The surface that the binder covers is a stretch of β-strands and adjoining loops on a bacterial lactoylglutathione lyase-like lyase, where aliphatic and aromatic side chains lie among polar and charged ones. The binder is a nanobody of 118 residues. All structures and binding effects described here are predictions, and none comes from a measurement.

Target sequence: MEIKKILTRLYVNDINTAIEFYKKLLNQDCDLRFKYTEMNLELAQIGNILILGGNHEALKPFKDTKATFLVDSVIEFREFLLKNDAVIVRDLKKVPTGMNLTVKHLDGTIVEYVEHKNINS

Starting nanobody sequence: QVQLVESGGGLVQPGGSLRLSCAASGFTLSDFPMNWYRQVPGQGLEWVTSINTGGKTFYADSVKGRFTVSRDNPKSTVSLQMNSLKPEDTGVYYCMAVLDWAGGIVHWGQGTQVTVSS

The predicted pose of the binder on its target:
């Protein structure tokens, strides 16, 4: 069981302003930016920050999730979390890149766990 | 392995038309929204159009009414019909799939050059 990276989720209405601010604050370029038009969102990643931009209604289904944990095995984390009083918010979902799981930790913090399989293959 | 391969670019006069194609392999195209972006000389990447899994389309204001995106899920292709082309449409056009937005996984094609010039 290994957490490879933690992304802090930020939810903003003006993603352009947020990107420029966090590029300056972190002294880093934006690693990834794209529109997710199906959900009326735009996303950007700068270092360990994942920014979701959209209006209130677009953000509402996601804004309770505080972080994304990139992990080695979502299945192993699922077993650990359930034994430690976590509640499944959205159970295991296979995607071509791996597997995703959203849980509420025992303290009420909602985290999405993401396993990336061999994407470069 | 995930691959996206664009084709159909070329040189065209203003007012002309081109049809771009994006061939996908290594994933089930029908499960994902697909996108076209372009790199205009001297500018960053610009979103052009998207098509969702149900076939609903979205366009940047600069291309509405001139460009049409479509998908052919059995053939694992996405197409971009570009009409009434202008010199400002010149750029490298990229097909892009959002494979896992929560984990920040996207895949880009290598691009196809579109040049609109007299």
């Amino acid at each position: 069981m290994e957490i490879k990276k933690i992304l802090t989720r930020l939810y903003v209405n003006d993603i352009n302003t947020a990107i420029e601010f966090y590029k300056k604050l972190l002294n880093q370029d934006c690693d990834l930016r794209f529109k997710y038009t199906e959900m009326n969102l735009e996303l950007a990643q700068i270092g360990n920050i994942l920014i979701l931009g959209g209006n209130h209604e677009a953000l509402k289904p996601f804004k309770d999730t505080k972080a994304t944990f990139l992990v080695d095995s979502v299945i192993e984390f699922r077993e650990f979390l359930l034994k430690n009083d976590a509640v499944i918010v959205r159970d295991l979902k296979k995607v071509p890149t791996g597997m995703n799981l959203t849980v509420k930790h025992l303290d009420g913090t909602i985290v999405e766990y993401v396993e990336h399989k061999n994407i470069n293959s | 392995q995930v691959q996206l391969v664009e084709s159909g670019g070329g040189l065209v006069q203003p007012g002309g038309s081109l049809r771009l194609s994006c061939a996908a392999s290594g994933f089930t195209l029908s499960d994902f929204p697909m996108n076209w972006y372009r790199q205009v000389p001297g500018q960053g990447l610009e979103w052009v159009t998207s098509i969702n899994t149900g076939g609903k389309t979205f366009y940047a204001d600069s291309v509405k009414g001139r460009f049409t995106v479509s998908r052919d899920n059995p053939k694992s292709t996405v197409s971009l019909q570009m009409n009434s082309l202008k010199p400002e449409d010149t750029g490298v056009y990229y097909c892009m799939a959002v494979l896992d937005w929560a984990g920040g996984i996207v895949h880009w094609g290598q691009g196809t050059q579109v040049t609109v010039s007299s």

Residues are numbered sequentially along each chain, without an antibody numbering scheme. Each mutant is made from the best design so far, the incumbent, and compared with it. The first incumbent is the starting nanobody, which has no reliably predicted position on the target.

Given N52D in CDR2, the model would expect binding that is essentially unaltered. The mutation replaces an amide with a carboxylate of similar size, but neither version settles on the target, so there are no contacts to compare. N52 stays.

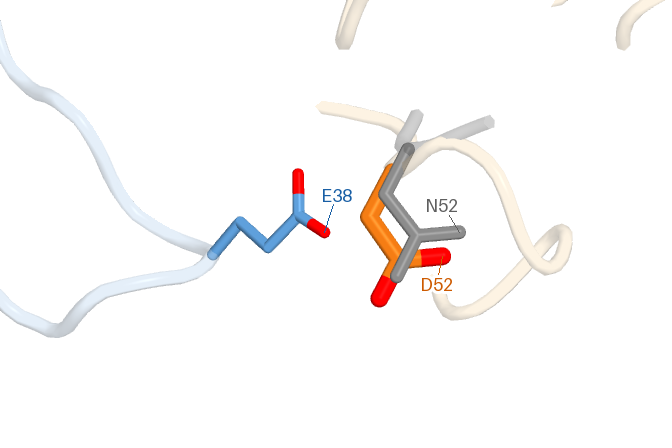
N52D near target E38, with the old side chain in gray, the new one in orange and the target's residues in blue. These views use one predicted model apiece and draw its polar contacts as dashes; the text counts only contacts that most of the models share.

The sequence containing I105Y in CDR3 is predicted to bind the target more tightly. A defined complex now emerges, in which Y105 lies against target H116 and I119. A tyrosine ring offers a broad, flat face that suits both a histidine ring and an aliphatic neighbor, and this may anchor the loop. The mutant becomes the incumbent.

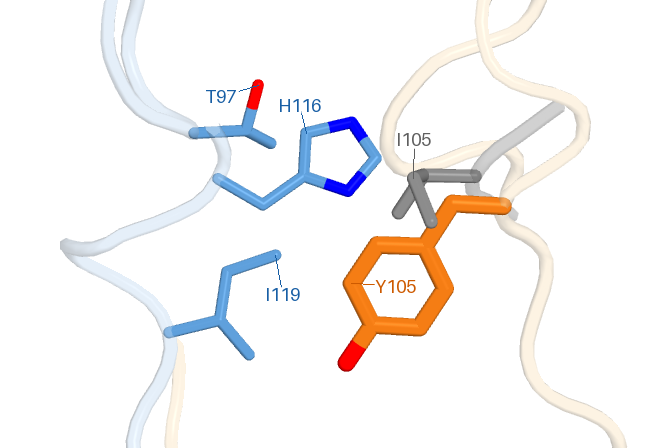
I105Y with target T97, H116 and I119.

L99R in CDR3 greatly weakens predicted binding. L99 makes a hydrophobic contact with target I119, whereas the arginine mutant has no dependable placement. A long, charged side chain is probably a poor partner for isoleucine, and L99 is retained.

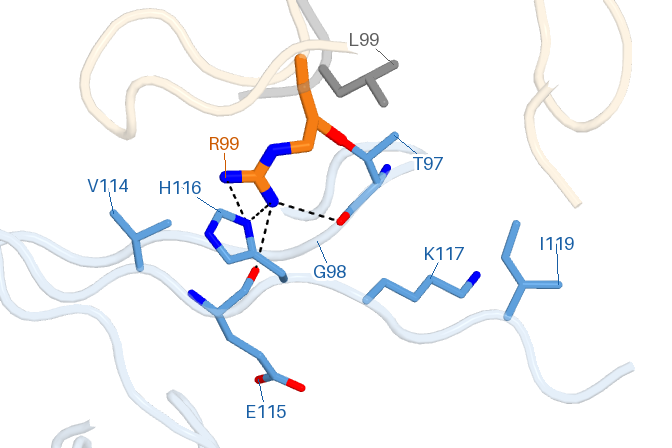
L99R with nearby target residues, including T97, H116, K117 and I119.

Binding with W101N, also in CDR3, is computed to worsen sharply. W101 nestles among target R9, F34, Y36, L43, L52 and F62, a largely hydrophobic pocket, and with asparagine the defined complex is lost. A small amide presumably cannot fill the space or replace the nonpolar surface of an indole ring. W101 stays.

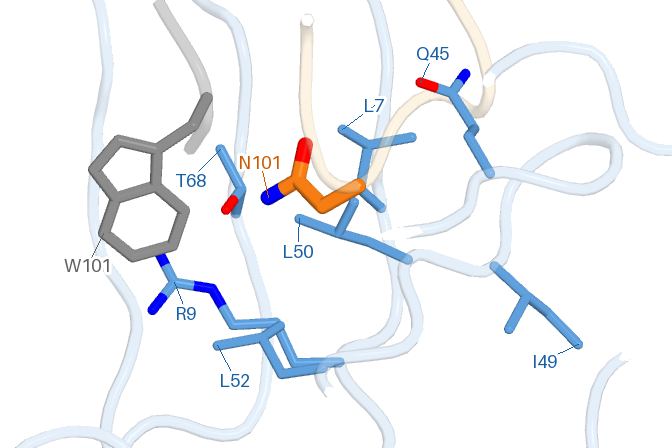
W101N laid onto the incumbent's pose, with target residues including L7, R9, L50 and L52.

F32Y in CDR1 is predicted to be roughly neutral for binding. F32 rests on target P96 and T97, while tyrosine keeps only P96. Elsewhere, binder F27 gains contact with target P96, L99 reaches target T97, and T53 forms a hydrogen bond to target E38. In exchange, binder V2, D31 and D100 lose their respective contacts with target I119, P96 and H116. These shifts appear to cancel, and the incumbent keeps F32.

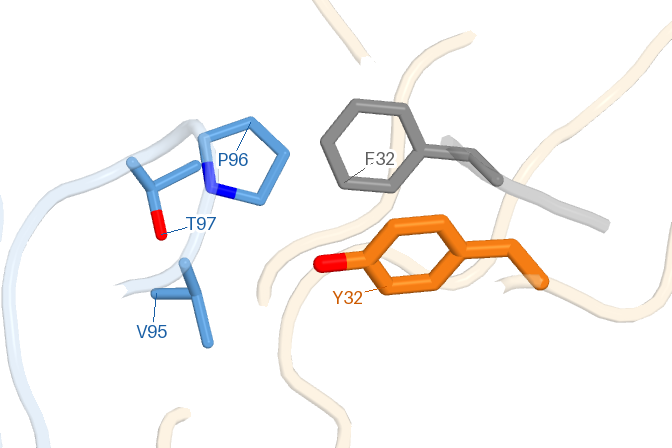
F32Y with target V95, P96 and T97.

For the N52Y+Y105E variant, the predicted affinity declines steeply. In the incumbent, N52 touches and hydrogen-bonds to target E38, while Y105 covers target H116 and I119. The mutant has no convincing placement. Tyrosine may be too bulky at 52, and glutamate removes the ring that helped at 105, but their effects cannot be separated. Neither is kept.

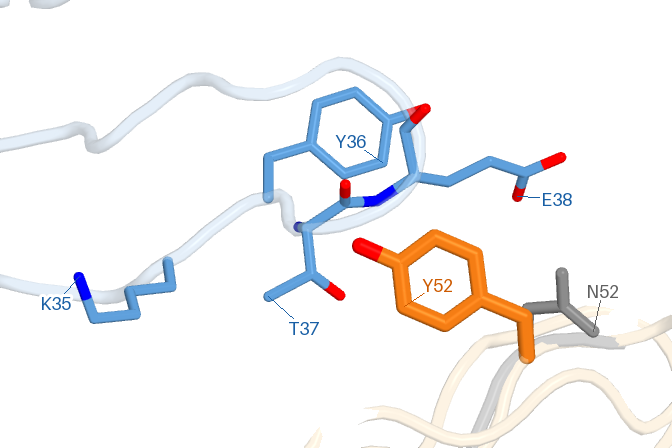
N52Y laid onto the incumbent's pose, with target K35, Y36, T37 and E38.

Given G103M in CDR3, the model would expect binding that is much diminished. G103 only grazes target L7, T68, L70 and H116, and methionine leaves the complex unresolved. Although the leucines might seem to invite a hydrophobic partner, the result suggests too little room for a long side chain. The mutation is discarded.

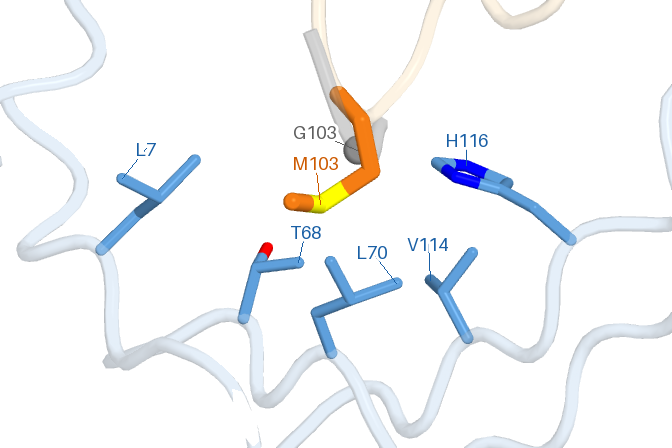
G103M with target L7, T68, L70, V114 and H116.

The sequence containing G26F+V106L is predicted to bind the target more loosely. G26 in CDR1 just brushes target I119 and N120, while V106 in CDR3 sits against target L32 and F34. With both enlarged, no reliable arrangement is found. Leucine may fit less well than the compact valine, or phenylalanine may disturb CDR1. The incumbent stands.

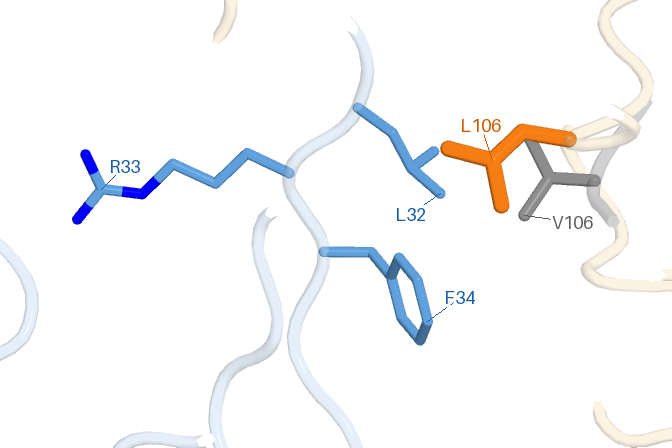
V106L laid onto the incumbent's pose, with target L32, R33 and F34.

V98F in CDR3 severely weakens modelled binding. V98 lies against target F34, and the mutant loses its defined position. Pairing two aromatic rings is chemically reasonable, but it takes space that this site apparently lacks. V98 is retained.

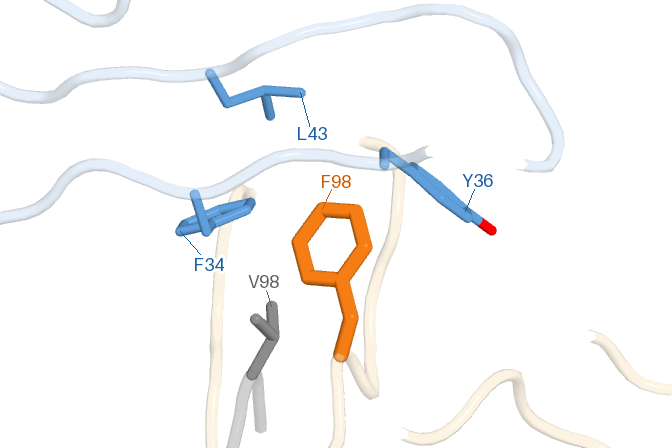
V98F with target F34, Y36 and L43.

Binding with N52Y+A102N is predicted to worsen greatly. The incumbent has hydrogen bonds from N52 to target E38 and from the backbone of A102, in CDR3, to target T68. The mutant cannot be placed with confidence. N52Y has now appeared in two unfavorable pairs, which makes it a suspect without isolating it. Both mutations are set aside.

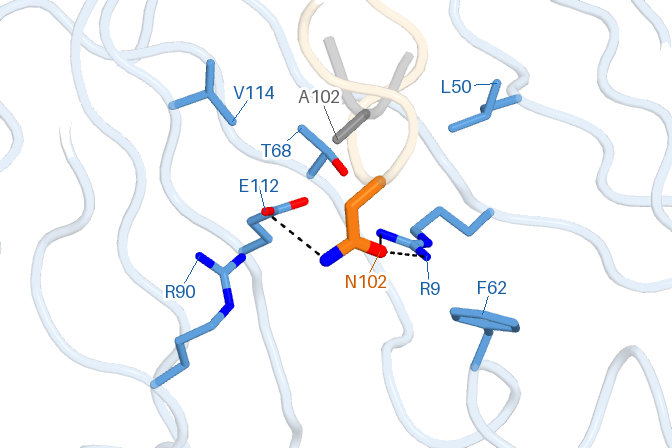
A102N with target residues including R9, T68, R90, E112 and V114.

A102N+G103S is computed to be favorable for binding. N102 preserves the backbone hydrogen bond to target T68 and adds a hydrogen bond to target R9. S103 turns the glancing contacts of glycine into a hydrogen bond with target H116. Binder V98 also reaches target Y36, while D100 loses contact with target H116. Serine is probably short enough to fit where methionine does not, though the credit belongs to the pair. Asparagine is evidently tolerated at 102 in this setting, which deepens the suspicion of N52Y. This mutant becomes the incumbent.

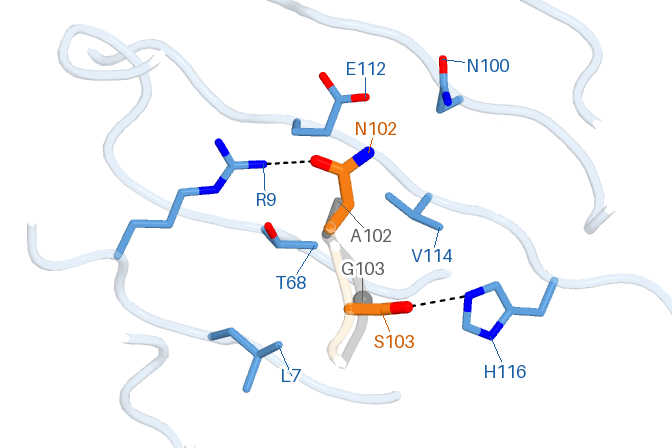
A102N+G103S with target residues including R9, T68 and H116.

For the S50G+F58L variant, the computed affinity falls markedly. Both original CDR2 residues press against target T37, and the mutant has no settled placement. Shrinking the two together plausibly strips away support for this target loop, although either could be responsible. S50 and F58 stay.

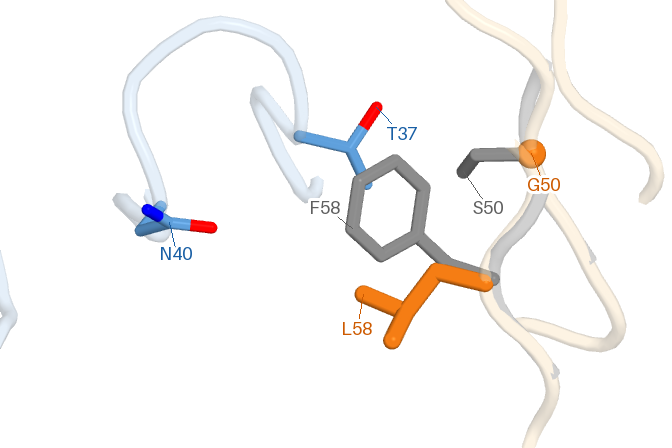
S50G+F58L laid onto the incumbent's pose, with target T37 and N40.

Given Y105I, the model would expect binding that is greatly diminished. Y105 now lies against target T97 and H116, and restoring the original isoleucine dissolves the defined complex. The gains from the mutations at 102 and 103 therefore do not seem to make the ring dispensable. Y105 is retained.

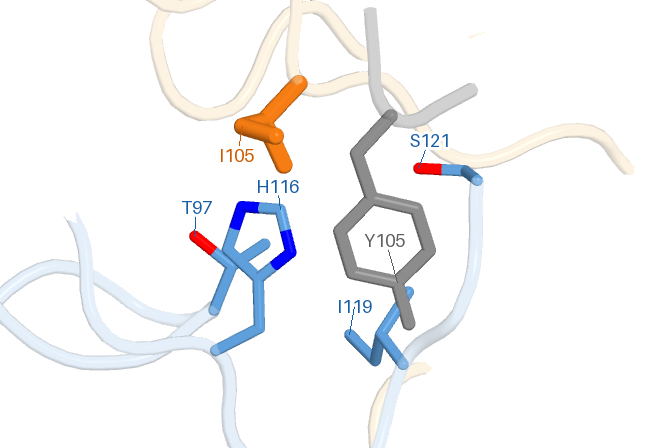
Y105I with target T97, H116, I119 and S121.

The sequence containing N102R is predicted to bind the target more tightly. Arginine gives up the hydrogen bond to target R9 but keeps the backbone bond to target T68. Its longer side chain lies along target E112 and V114 and forms a salt bridge with E112. These gains apparently outweigh both the lost bond and the nearby positive charge of target R90. The mutant becomes the incumbent.

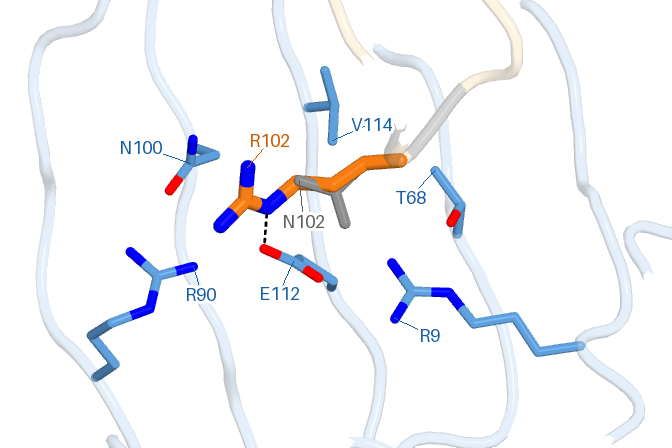
N102R with target residues including R9, T68, R90, E112 and V114.

P33I in CDR1 greatly weakens predicted binding. P33 rests on target Y36, and isoleucine keeps that contact while also touching target E38. Binder Y37 gains a hydrogen bond to the backbone of target R33, and V98 loses target Y36. These contacts do not explain so large a decline, though proline's rigidity may help to shape the loop. P33 stays.

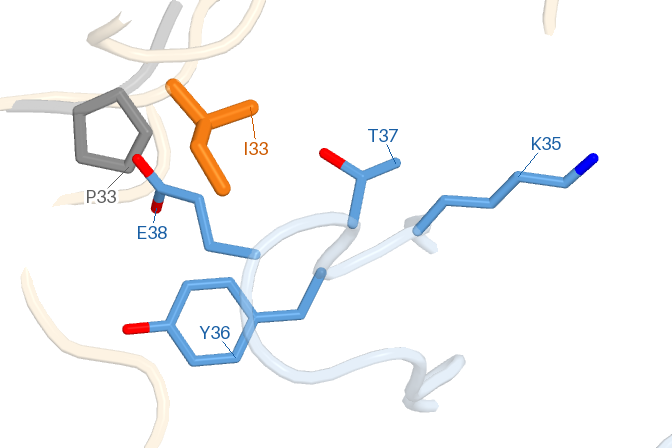
P33I with target K35, Y36, T37 and E38.

Binding with G26D+G104S is predicted to improve. D26 has no persistent target contact in place of glycine's faint ones. In CDR3, G104 only skims target L32 and Q45, whereas S104 sits against Q45 and hydrogen-bonds to it. Framework residue W108 also gains contact with target L32. A small hydroxyl group suits the glutamine amide, making serine the likelier contributor, but neither mutation is tested alone. Both pass into the new incumbent.

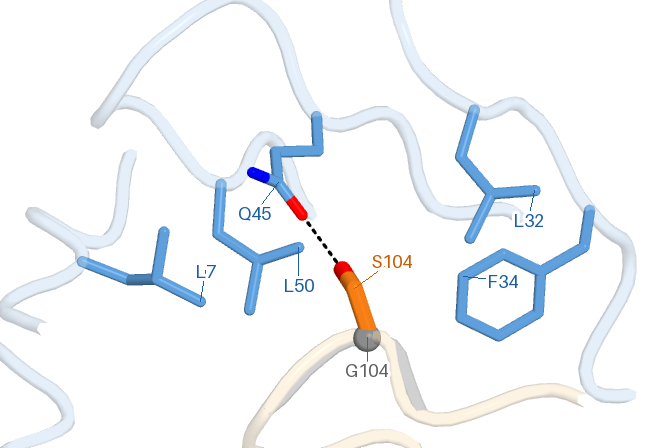
G104S with target L7, L32, F34, Q45 and L50.

L99Q is predicted to be unfavorable for binding. Glutamine gives up leucine's contact with target I119 and only brushes target T97, and binder V2 loses I119 as well. Binder D100 gains a hydrogen bond to target H116 and W101 reaches target M39, but these evidently do not compensate. Together with L99R, the result suggests that position 99 needs a nonpolar side chain. L99 is retained.

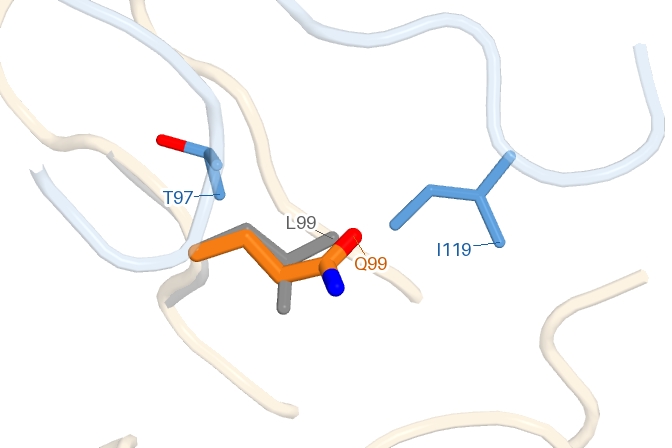
L99Q with target T97 and I119.

The best design overall carries G26D+A102R+G103S+G104S+I105Y. Its predicted binding is far better than that of the starting nanobody, and its interface is modelled with confidence.

Final nanobody sequence: QVQLVESGGGLVQPGGSLRLSCAASDFTLSDFPMNWYRQVPGQGLEWVTSINTGGKTFYADSVKGRFTVSRDNPKSTVSLQMNSLKPEDTGVYYCMAVLDWRSSYVHWGQGTQVTVSS

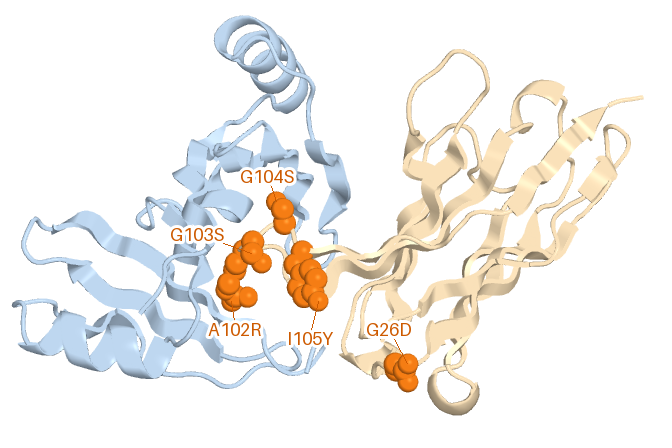
The whole final complex, with the target in pale blue, the binder in pale orange and the side chains that differ from the start as orange spheres.

On this target, the predictions favor an interface carried mainly by CDR3. They call for a large aromatic residue, W101, in the pocket around target F34, Y36, L43, L52 and F62, and another, Y105, against target T97 and H116. Nonpolar L99 suits target I119, and compact valines at 98 and 106 suit target F34. Between the aromatic anchors, the preferred side chains are polar: an arginine at 102 that reaches target E112, and serines at 103 and 104, each tested only in a pair, that hydrogen-bond to target H116 and Q45.

Around this core, the predictions favor keeping binder P33 against target Y36, S50 and F58 against target T37, and N52 beside target E38, while either phenylalanine or tyrosine serves at 32. They disfavor removing either CDR3 ring, placing a polar or charged residue at 99, and adding a large side chain at 98, 103 or, less certainly, 52.